Student: The target is a head-tail adaptor protein, with this sequence: MDAGKLNDRITIKRLTRVSDNFGGYNSTLADVKTAWCDLKEKSGEIEMENGKRQHSIVVEIIMRKKTADEISVGDIFVVEGQTQKYRINDMYESDLKYYVKIKATKTD

The starting minibinder is: QSKLDDDDLFYPDEEAAYNYILQLFDDINSGYPPDDEDYEIFERIVSRYPKFRKLREEFYERWRRLQ

Predicted starting complex, target first:
């Protein structure tokens, strides 16, 4: 496995619920951090929903282990210069010492 | 000698090595002080890419500020 190039820059965000003054909540995406990483698009996964096939784009990210300490499953990221959002589904150790892998899918 | 295998420090090109250093600096600024492996990786990069040797002072300055 290649170590990757760390040539992609992403901004990680976290959904935060903030009480409004009227007994409800507003949801906002608050910045967590920016990070250099290697992002690789994978084949989409086919998902059956209501009898229809749906295709979701899966990406894998490699980044420094210490960078990922502040990142959690469920966090959102956007690649710099793009508007597409991705949701982090899983994080696990890489074959390469000092790195972690992150699995994410496109989200709205 | 080195405490890391050379395979652990695989960086395919100069740009990737530079971006690693930038992320290392950002992590230090976020409160994650460098450990022995961070020092070793940094020194391996600047040894491989001499143009980055000027970053030594900045690296140690950032580490010193966490003391």
């Amino acid at each position: 496995m290649d170590a990757g190039k760390l040539n992609d820059r992403i901004t990680i965000k976290r959904l935060t619920r903030v009480s409004d003054n009227f007994g409800g909540y507003n949801s906002t995406l608050a910045d967590v951090k920016t990070a250099w990483c290697d992002l690789k698009e994978k084949s989409g996964e086919i998902e059956m929903e209501n009898g229809k096939r749906q295709h979701s784009i899966v990406v894998e990210i490699i980044m420094r282990k210490k960078t990922a300490d502040e990142i959690s499953v469920g966090d959102i990221f956007v690649v710099e210069g793009q508007t597409q959002k991705y949701r982090i589904n899983d994080m696990y150790e890489s074959d390469l010492k000092y790195y972690v892998k992150i699995k994410a899918t496109k989200t709205d | 000698q080195s405490k890391l295998d050379d395979d652990d420090l695989f960086y395919p090109d100069e740009e990737a090595a530079y971006n690693y250093i930038l992320q290392l600096f950002d992590d230090i600024n976020s409160g994650y002080p460098p450990d022995d492996e961070d020092y070793e990786i940094f020194e391996r990069i600047v040894s491989r890419y001499p143009k980055f040797r000027k970053l030594r002072e900045e690296f140690y300055e950032r580490w010193r500020r966490l003391q």

Tutor: All structures and binding effects here are computed estimates, untested by experiment.

Student: What does D13→E + A16→D + L24→V do to the binder?

Tutor: It is predicted to be damaging. Position 13 is in a loop, and 16 and 24 are in the first helix. Neither the start nor this variant settles into a reliable pose, so contacts cannot explain the result. The start remains the baseline.

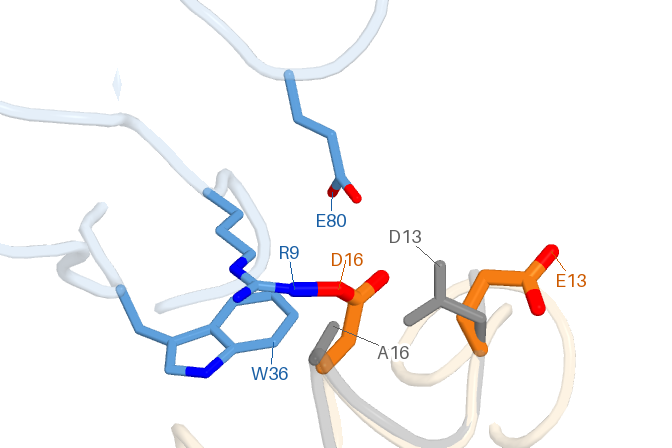
A16→D and D13→E near target R9, W36 and E80, with the old binder laid onto the new pose; old side chains are gray, new ones orange and target residues blue. Here and below, any dashes link polar atoms that lie close in one sampled model; the text follows the consensus of the predictions, so the two can differ.

Student: How about E15→Q + D27→L + E37→I?

Tutor: This variant is less likely to bind, by the model. It removes acidic side chains from the first two helices, but its placement is still too uncertain to say why that hurts.

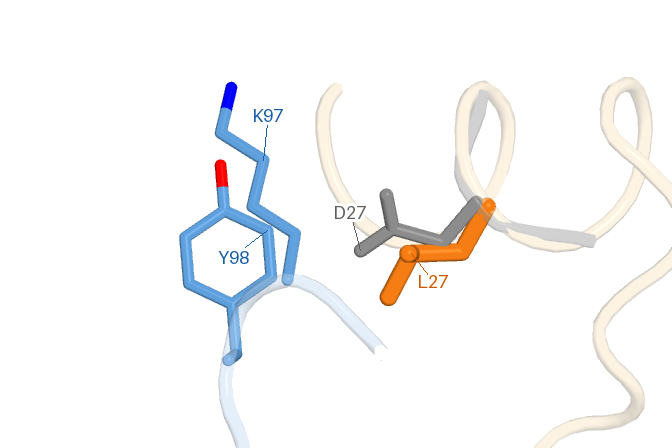
D27→L near target K97 and Y98, with the old binder laid onto the new pose.

Student: And Q23→L + Y32→F?

Tutor: Weaker binding is predicted. Both replacements remove hydrogen-bonding groups, in the first helix and the following loop, and again there is no trustworthy interface to interpret.

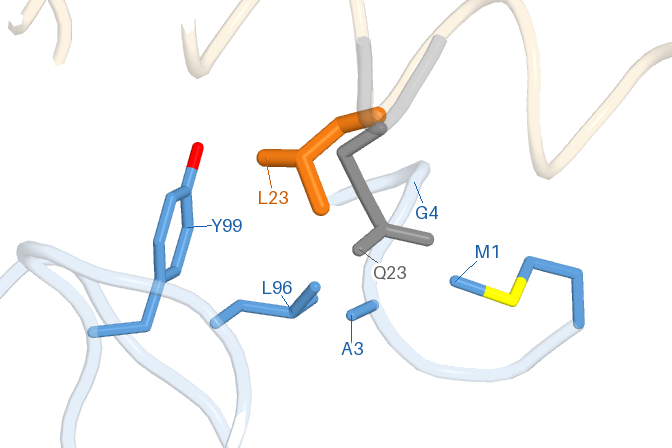
Q23→L near target M1, A3, G4, L96 and Y99, with the old binder laid onto the new pose.

Student: What happens with A16→G + E37→Y?

Tutor: The pair is predicted to be advantageous and becomes the baseline. A defined pose appears. The backbone of binder G16 hydrogen-bonds to target N7, while binder Y37, in the second helix, rests against target Y98 and Y99 and hydrogen-bonds to Y99. Glycine may allow a close approach, and tyrosine offers an aromatic surface that glutamate lacks, but their contributions cannot be separated.

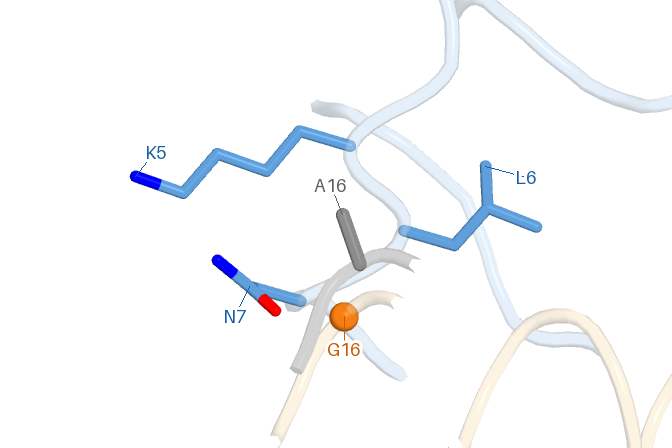
A16→G beside target K5, L6 and N7.

Student: What about D35→S alone?

Tutor: It is predicted to be damaging. Binder D35, in the loop between the first two helices, forms a salt bridge with target K66. With neutral serine the pose becomes uncertain, suggesting that the negative charge helps hold it.

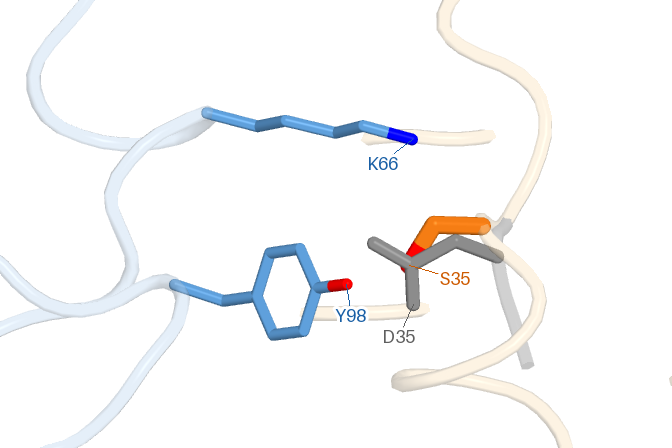
D35→S with target K66 and Y98.

Student: And Q23→S + P33→L + D35→E?

Tutor: The model makes this variant less likely to bind, and no dependable pose remains. In the baseline, binder Q23 packs against target W36 and T67, hydrogen-bonding to the W36 backbone and to T67, while the backbone of binder P33 hydrogen-bonds to target K66. Serine may be too short, and leucine may loosen the loop. Glutamate keeps the charge at 35, but its own effect is hidden.

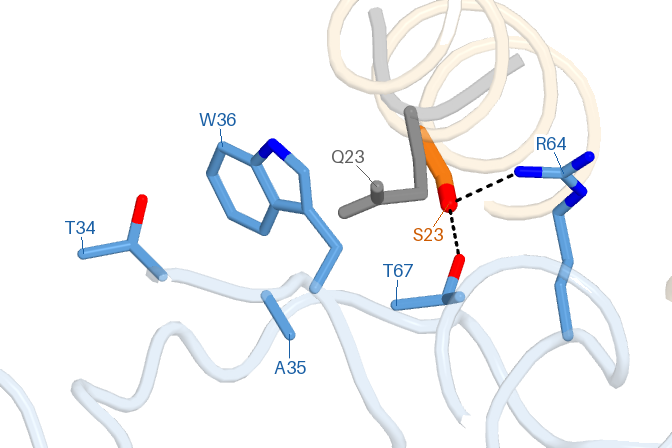
Q23→S with target T34, A35, W36, R64 and T67.

Student: What does K3→L do?

Tutor: Tighter binding is predicted, so it joins the baseline. Near the binder's N-terminus, K3 has no lasting target contact, and leucine only grazes target Y98. Binder F10 also loses its packing against target K5. These changes do little to explain the gain.

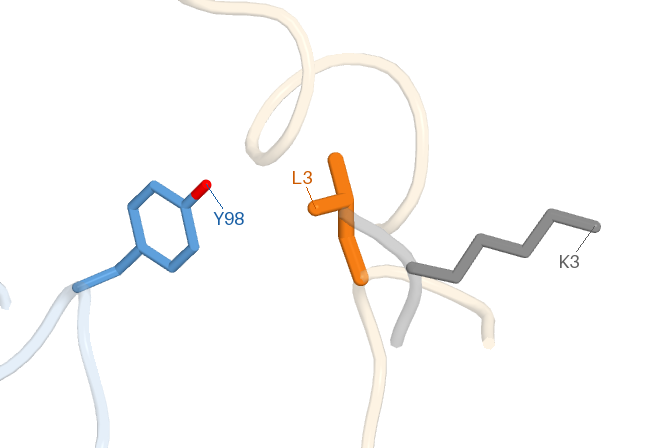
K3→L beside target Y98.

Student: How does D13→Y + D27→S fare?

Tutor: It is predicted to be severely damaging. Binder D13 forms a salt bridge with target K5. Binder D27 forms one with target R64, packs against K66 and T67, and hydrogen-bonds to T67. Removing both charges plausibly explains why the pose is no longer reliable.

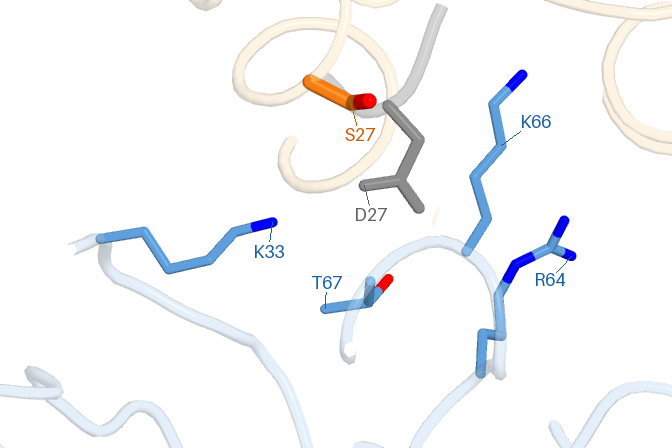
D27→S with target K33, R64, K66 and T67.

Student: And E15→A + D27→F + P34→L?

Tutor: This variant is far less likely to bind, by the model, and has no settled pose. Binder E15 only brushes target N7, as binder P34 does target K66. That makes D27 the main suspect, since phenylalanine cannot pair with target R64, although losing proline could also reshape the loop.

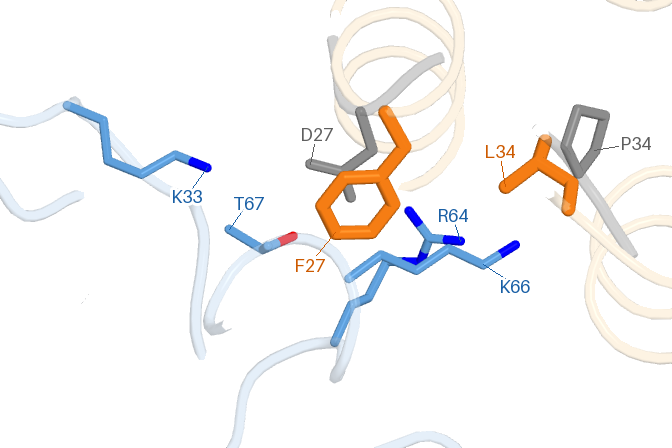
D27→F and P34→L near target K33, R64, K66 and T67, with the variant laid onto the earlier design's pose.

Student: What about Y20→M?

Tutor: It is predicted to bind more weakly. From the first helix, binder Y20 packs against target L6, R64 and Y99 and hydrogen-bonds to R64. Methionine keeps only the L6 contact. Elsewhere, binder D6 and F10 reach target L96, and binder L22 replaces Q23 in packing against target W36, but this apparently fails to compensate in this setting.

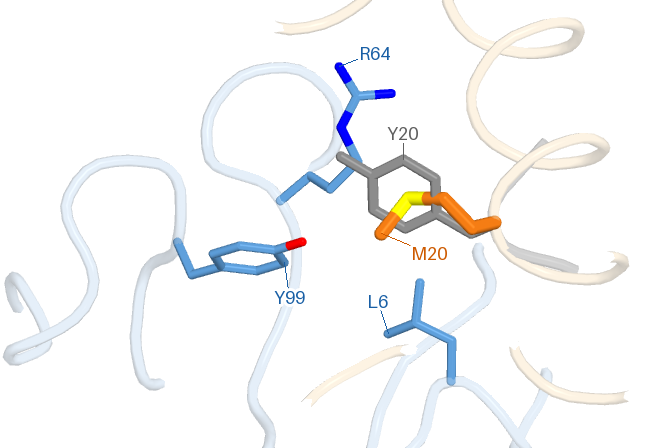
Y20→M with target L6, R64 and Y99.

Student: And F10→M + E15→R?

Tutor: Together they are predicted to be advantageous, and both enter the baseline. Binder F10 lies against target A3 and G4, and binder E15 skims target N7, whereas neither new side chain holds a steady contact. The contacts leave this gain unexplained.

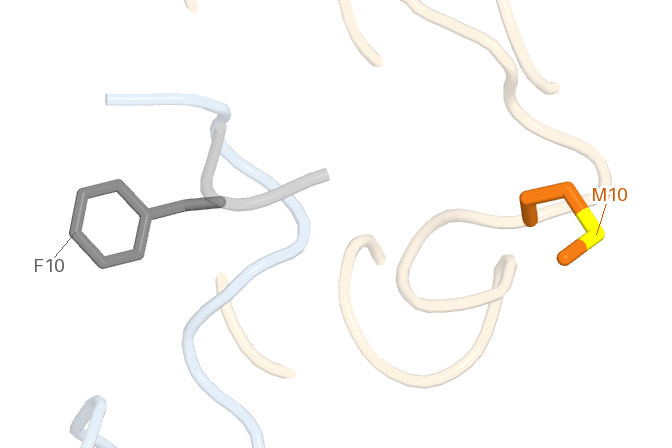
F10→M, with the old binder laid onto the new pose and no target residue close enough to draw.

Student: What comes of D6→K + L24→F + Y37→F?

Tutor: Much weaker binding is predicted. Binder F37 still meets target Y98 but loses both the packing and the hydrogen bond with Y99. Binder F24 presses on target R64, which leucine hardly reaches, and position 6 has no steady contact either way. Binder M10 and Q23 gain packing with target Y99 and R64, respectively. The missing hydroxyl is a plausible cause, though crowding or the charge reversal could contribute.

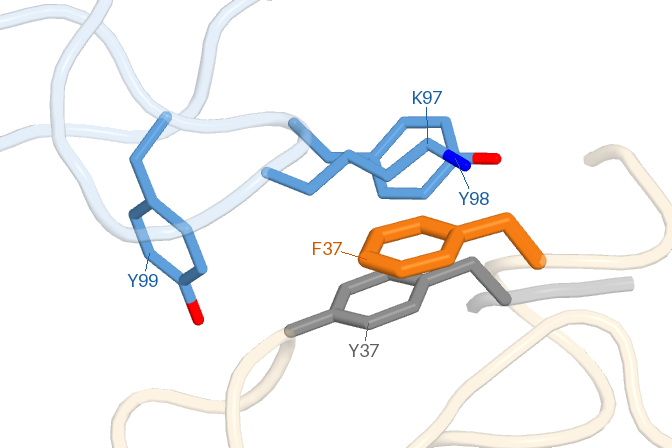
Y37→F with target K97, Y98 and Y99.

Student: And L24→V + D27→Y + P34→Q?

Tutor: The combination is predicted to be very damaging, and the pose turns uncertain. Binder L24 and P34 make only marginal contact with target R64 and K66, so suspicion again falls on D27. Tyrosine can hydrogen-bond, but it is bulky and uncharged.

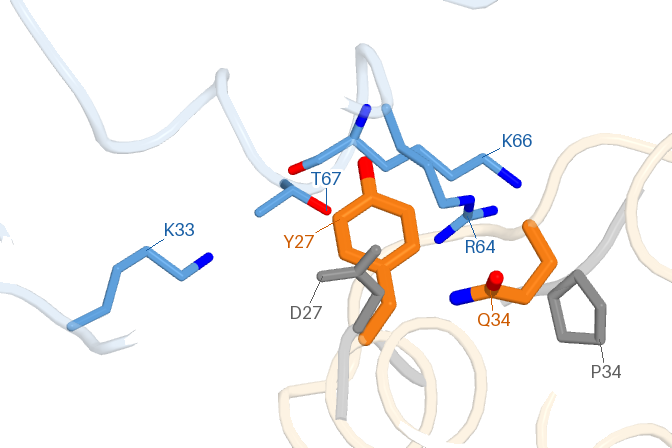
D27→Y and P34→Q near target K33, R64, K66 and T67, with the variant laid onto the earlier design's pose.

Student: How about N19→P + L24→Y + P33→A?

Tutor: By the model, binding becomes much less likely, with no reliable pose. Binder N19 hydrogen-bonds to the backbone of target L6 and packs against W36. Proline removes that amide and probably distorts the first helix. Tyrosine adds bulk near target R64, and alanine may relax the loop that holds target K66, so the blame may be shared.

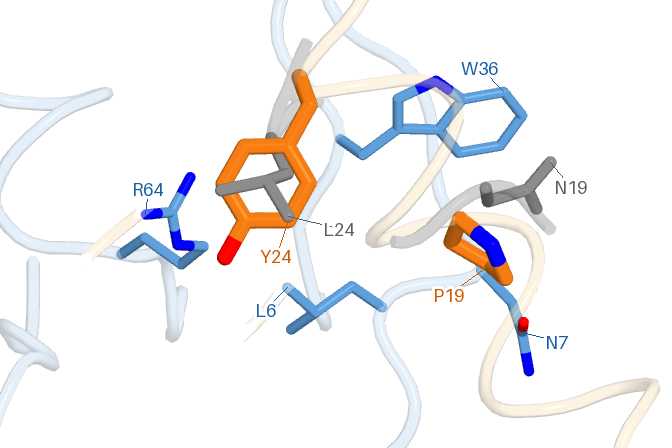
N19→P and L24→Y with target L6, N7, W36 and R64.

Student: What does Y32→F do by itself?

Tutor: It is predicted to weaken binding. Either ring in this binder loop packs against target K66, D69 and E70, but only tyrosine hydrogen-bonds to D69. Binder D27 also loses its packing against K66, while binder D8 gains contact with target K97, and binder M10 with target A3 and G4. As the hydroxyl is the only chemical difference, it appears to matter.

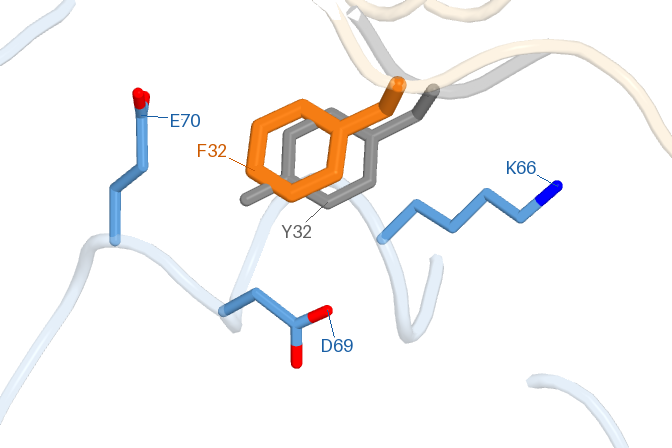
Y32→F with target K66, D69 and E70.

Student: And L9→I + D26→E + F42→L?

Tutor: This variant is more likely to bind, by the model, and becomes the baseline. Binder D26 hardly reaches target T34, whereas the longer E26 forms a salt bridge with target R9. Binder I9 just touches target L96, and position 42 has no steady contact.

The pose also shifts. Binder R15, L22 and D35 gain contacts with target N7, W36 and R64, respectively. Binder Y20 loses target Y99, Q23 its hydrogen bond to target T67, and D27 its salt bridge to R64. The E26 bridge is an appealing explanation, but it is not isolated.

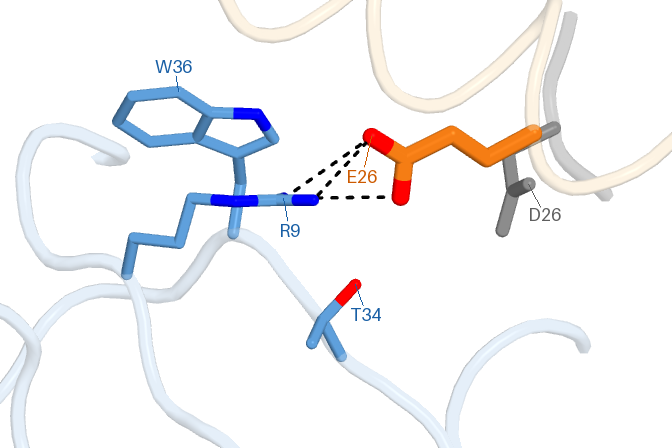
D26→E with target R9, T34 and W36.

Student: What about Q23→Y + D35→Y?

Tutor: The prediction is for far weaker binding, without a dependable pose. Binder Q23 sits against target W36 and T67, bonding to the W36 backbone, and binder D35 now pairs with target R64. Tyrosine may be too large for the first site and lacks the charge for the second.

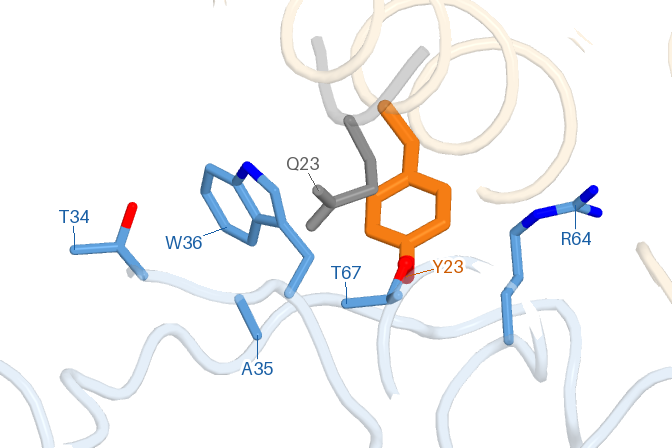
Q23→Y with target T34, A35, W36, R64 and T67.

Student: And G16→S + Y20→M + D36→E?

Tutor: These replacements are predicted to be advantageous together and are carried forward. Binder S16 trades glycine's backbone hydrogen bond to target N7 for light contact with K5, L6 and N7. Binder M20 gives up tyrosine's hydrogen bond to target R64 but packs against L6, R64 and Y99. Position 36 stays without steady contact.

Binder M10 gains a backbone-to-backbone hydrogen bond with target L6 and packing against I62, and binder P12 meets target K5. Binder D35's bridge and Y37's packing with R64 are lost. Y20→M alone is unfavorable in the earlier baseline, so methionine may fit better in these surroundings, or its companions may outweigh a cost.

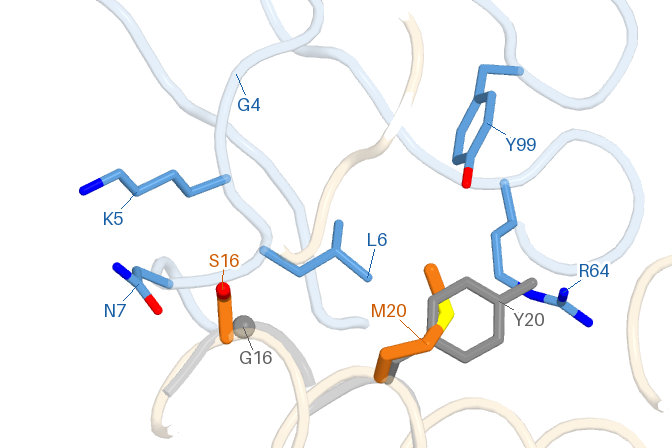
Y20→M and G16→S with target G4, K5, L6, N7, R64 and Y99.

Student: How does D7→I + D13→N + F59→Y turn out?

Tutor: It is predicted to be strongly damaging. Binder N13 loses aspartate's salt bridge with target K5 and only grazes G4. Position 7 loses faint contacts with target M1 and A3, and position 59, in the third helix, has no steady contact. Binder M10 loses its hold on target G4 and L6, although binder L3, I9 and Y11 gain packing with target Y98, L96 and L6. The lost charge at 13 may unsettle this loop.

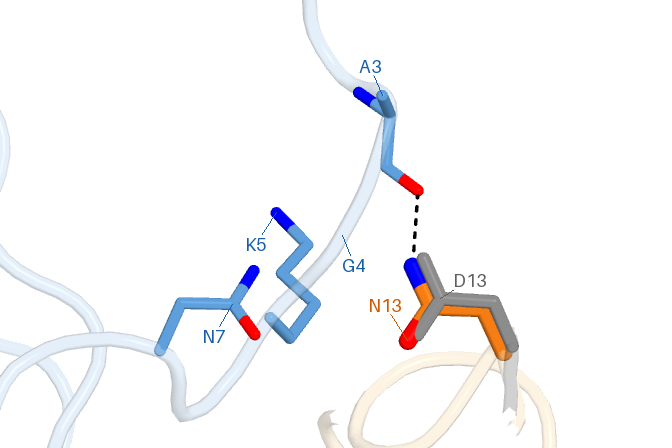
D13→N with target A3, G4, K5 and N7.

Student: Which design is best overall?

Tutor: The baseline that includes G16→S + Y20→M + D36→E. It is far more likely to bind than the start, by the model, and has a confidently predicted interface. Its sequence is: QSLLDDDDIMYPDERSAYNMILQLFEDINSGYPPDEYDYEILERIVSRYPKFRKLREEFYERWRRLQ

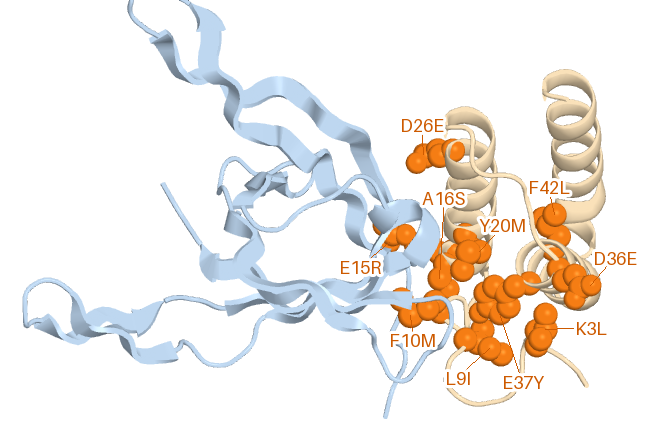
The final complex, with the target pale blue, the binder pale orange and side chains that differ from the start as orange spheres.

Student: What does this target want from a binder?

Tutor: The predictions favor acidic side chains facing its basic ones. In the final model, binder D13 pairs with target K5, E26 with R9, D27 with R64, D35 with K66, and D38 with both R64 and K66.

They also favor tyrosines that both pack and hydrogen-bond: binder Y32 at target D69, and binder Y37 at target Y98 and Y99. The amides of binder N19 and Q23 bond to the backbone of target L6 and W36, while binder L22 packs against W36 and the backbone of binder P33 holds target K66. The flexible, nonpolar binder M10 and M20 cover target L6 and Y99, though methionine at 20 depends on context.

The predictions argue against removing the charge at binder positions 13, 27 or 35, dropping the hydroxyl at 32 or 37, replacing Q23, putting a ring at 24, or placing proline at 19. Of these warnings, only those for 32 and 35 rest on single replacements; the others are inferred from combinations.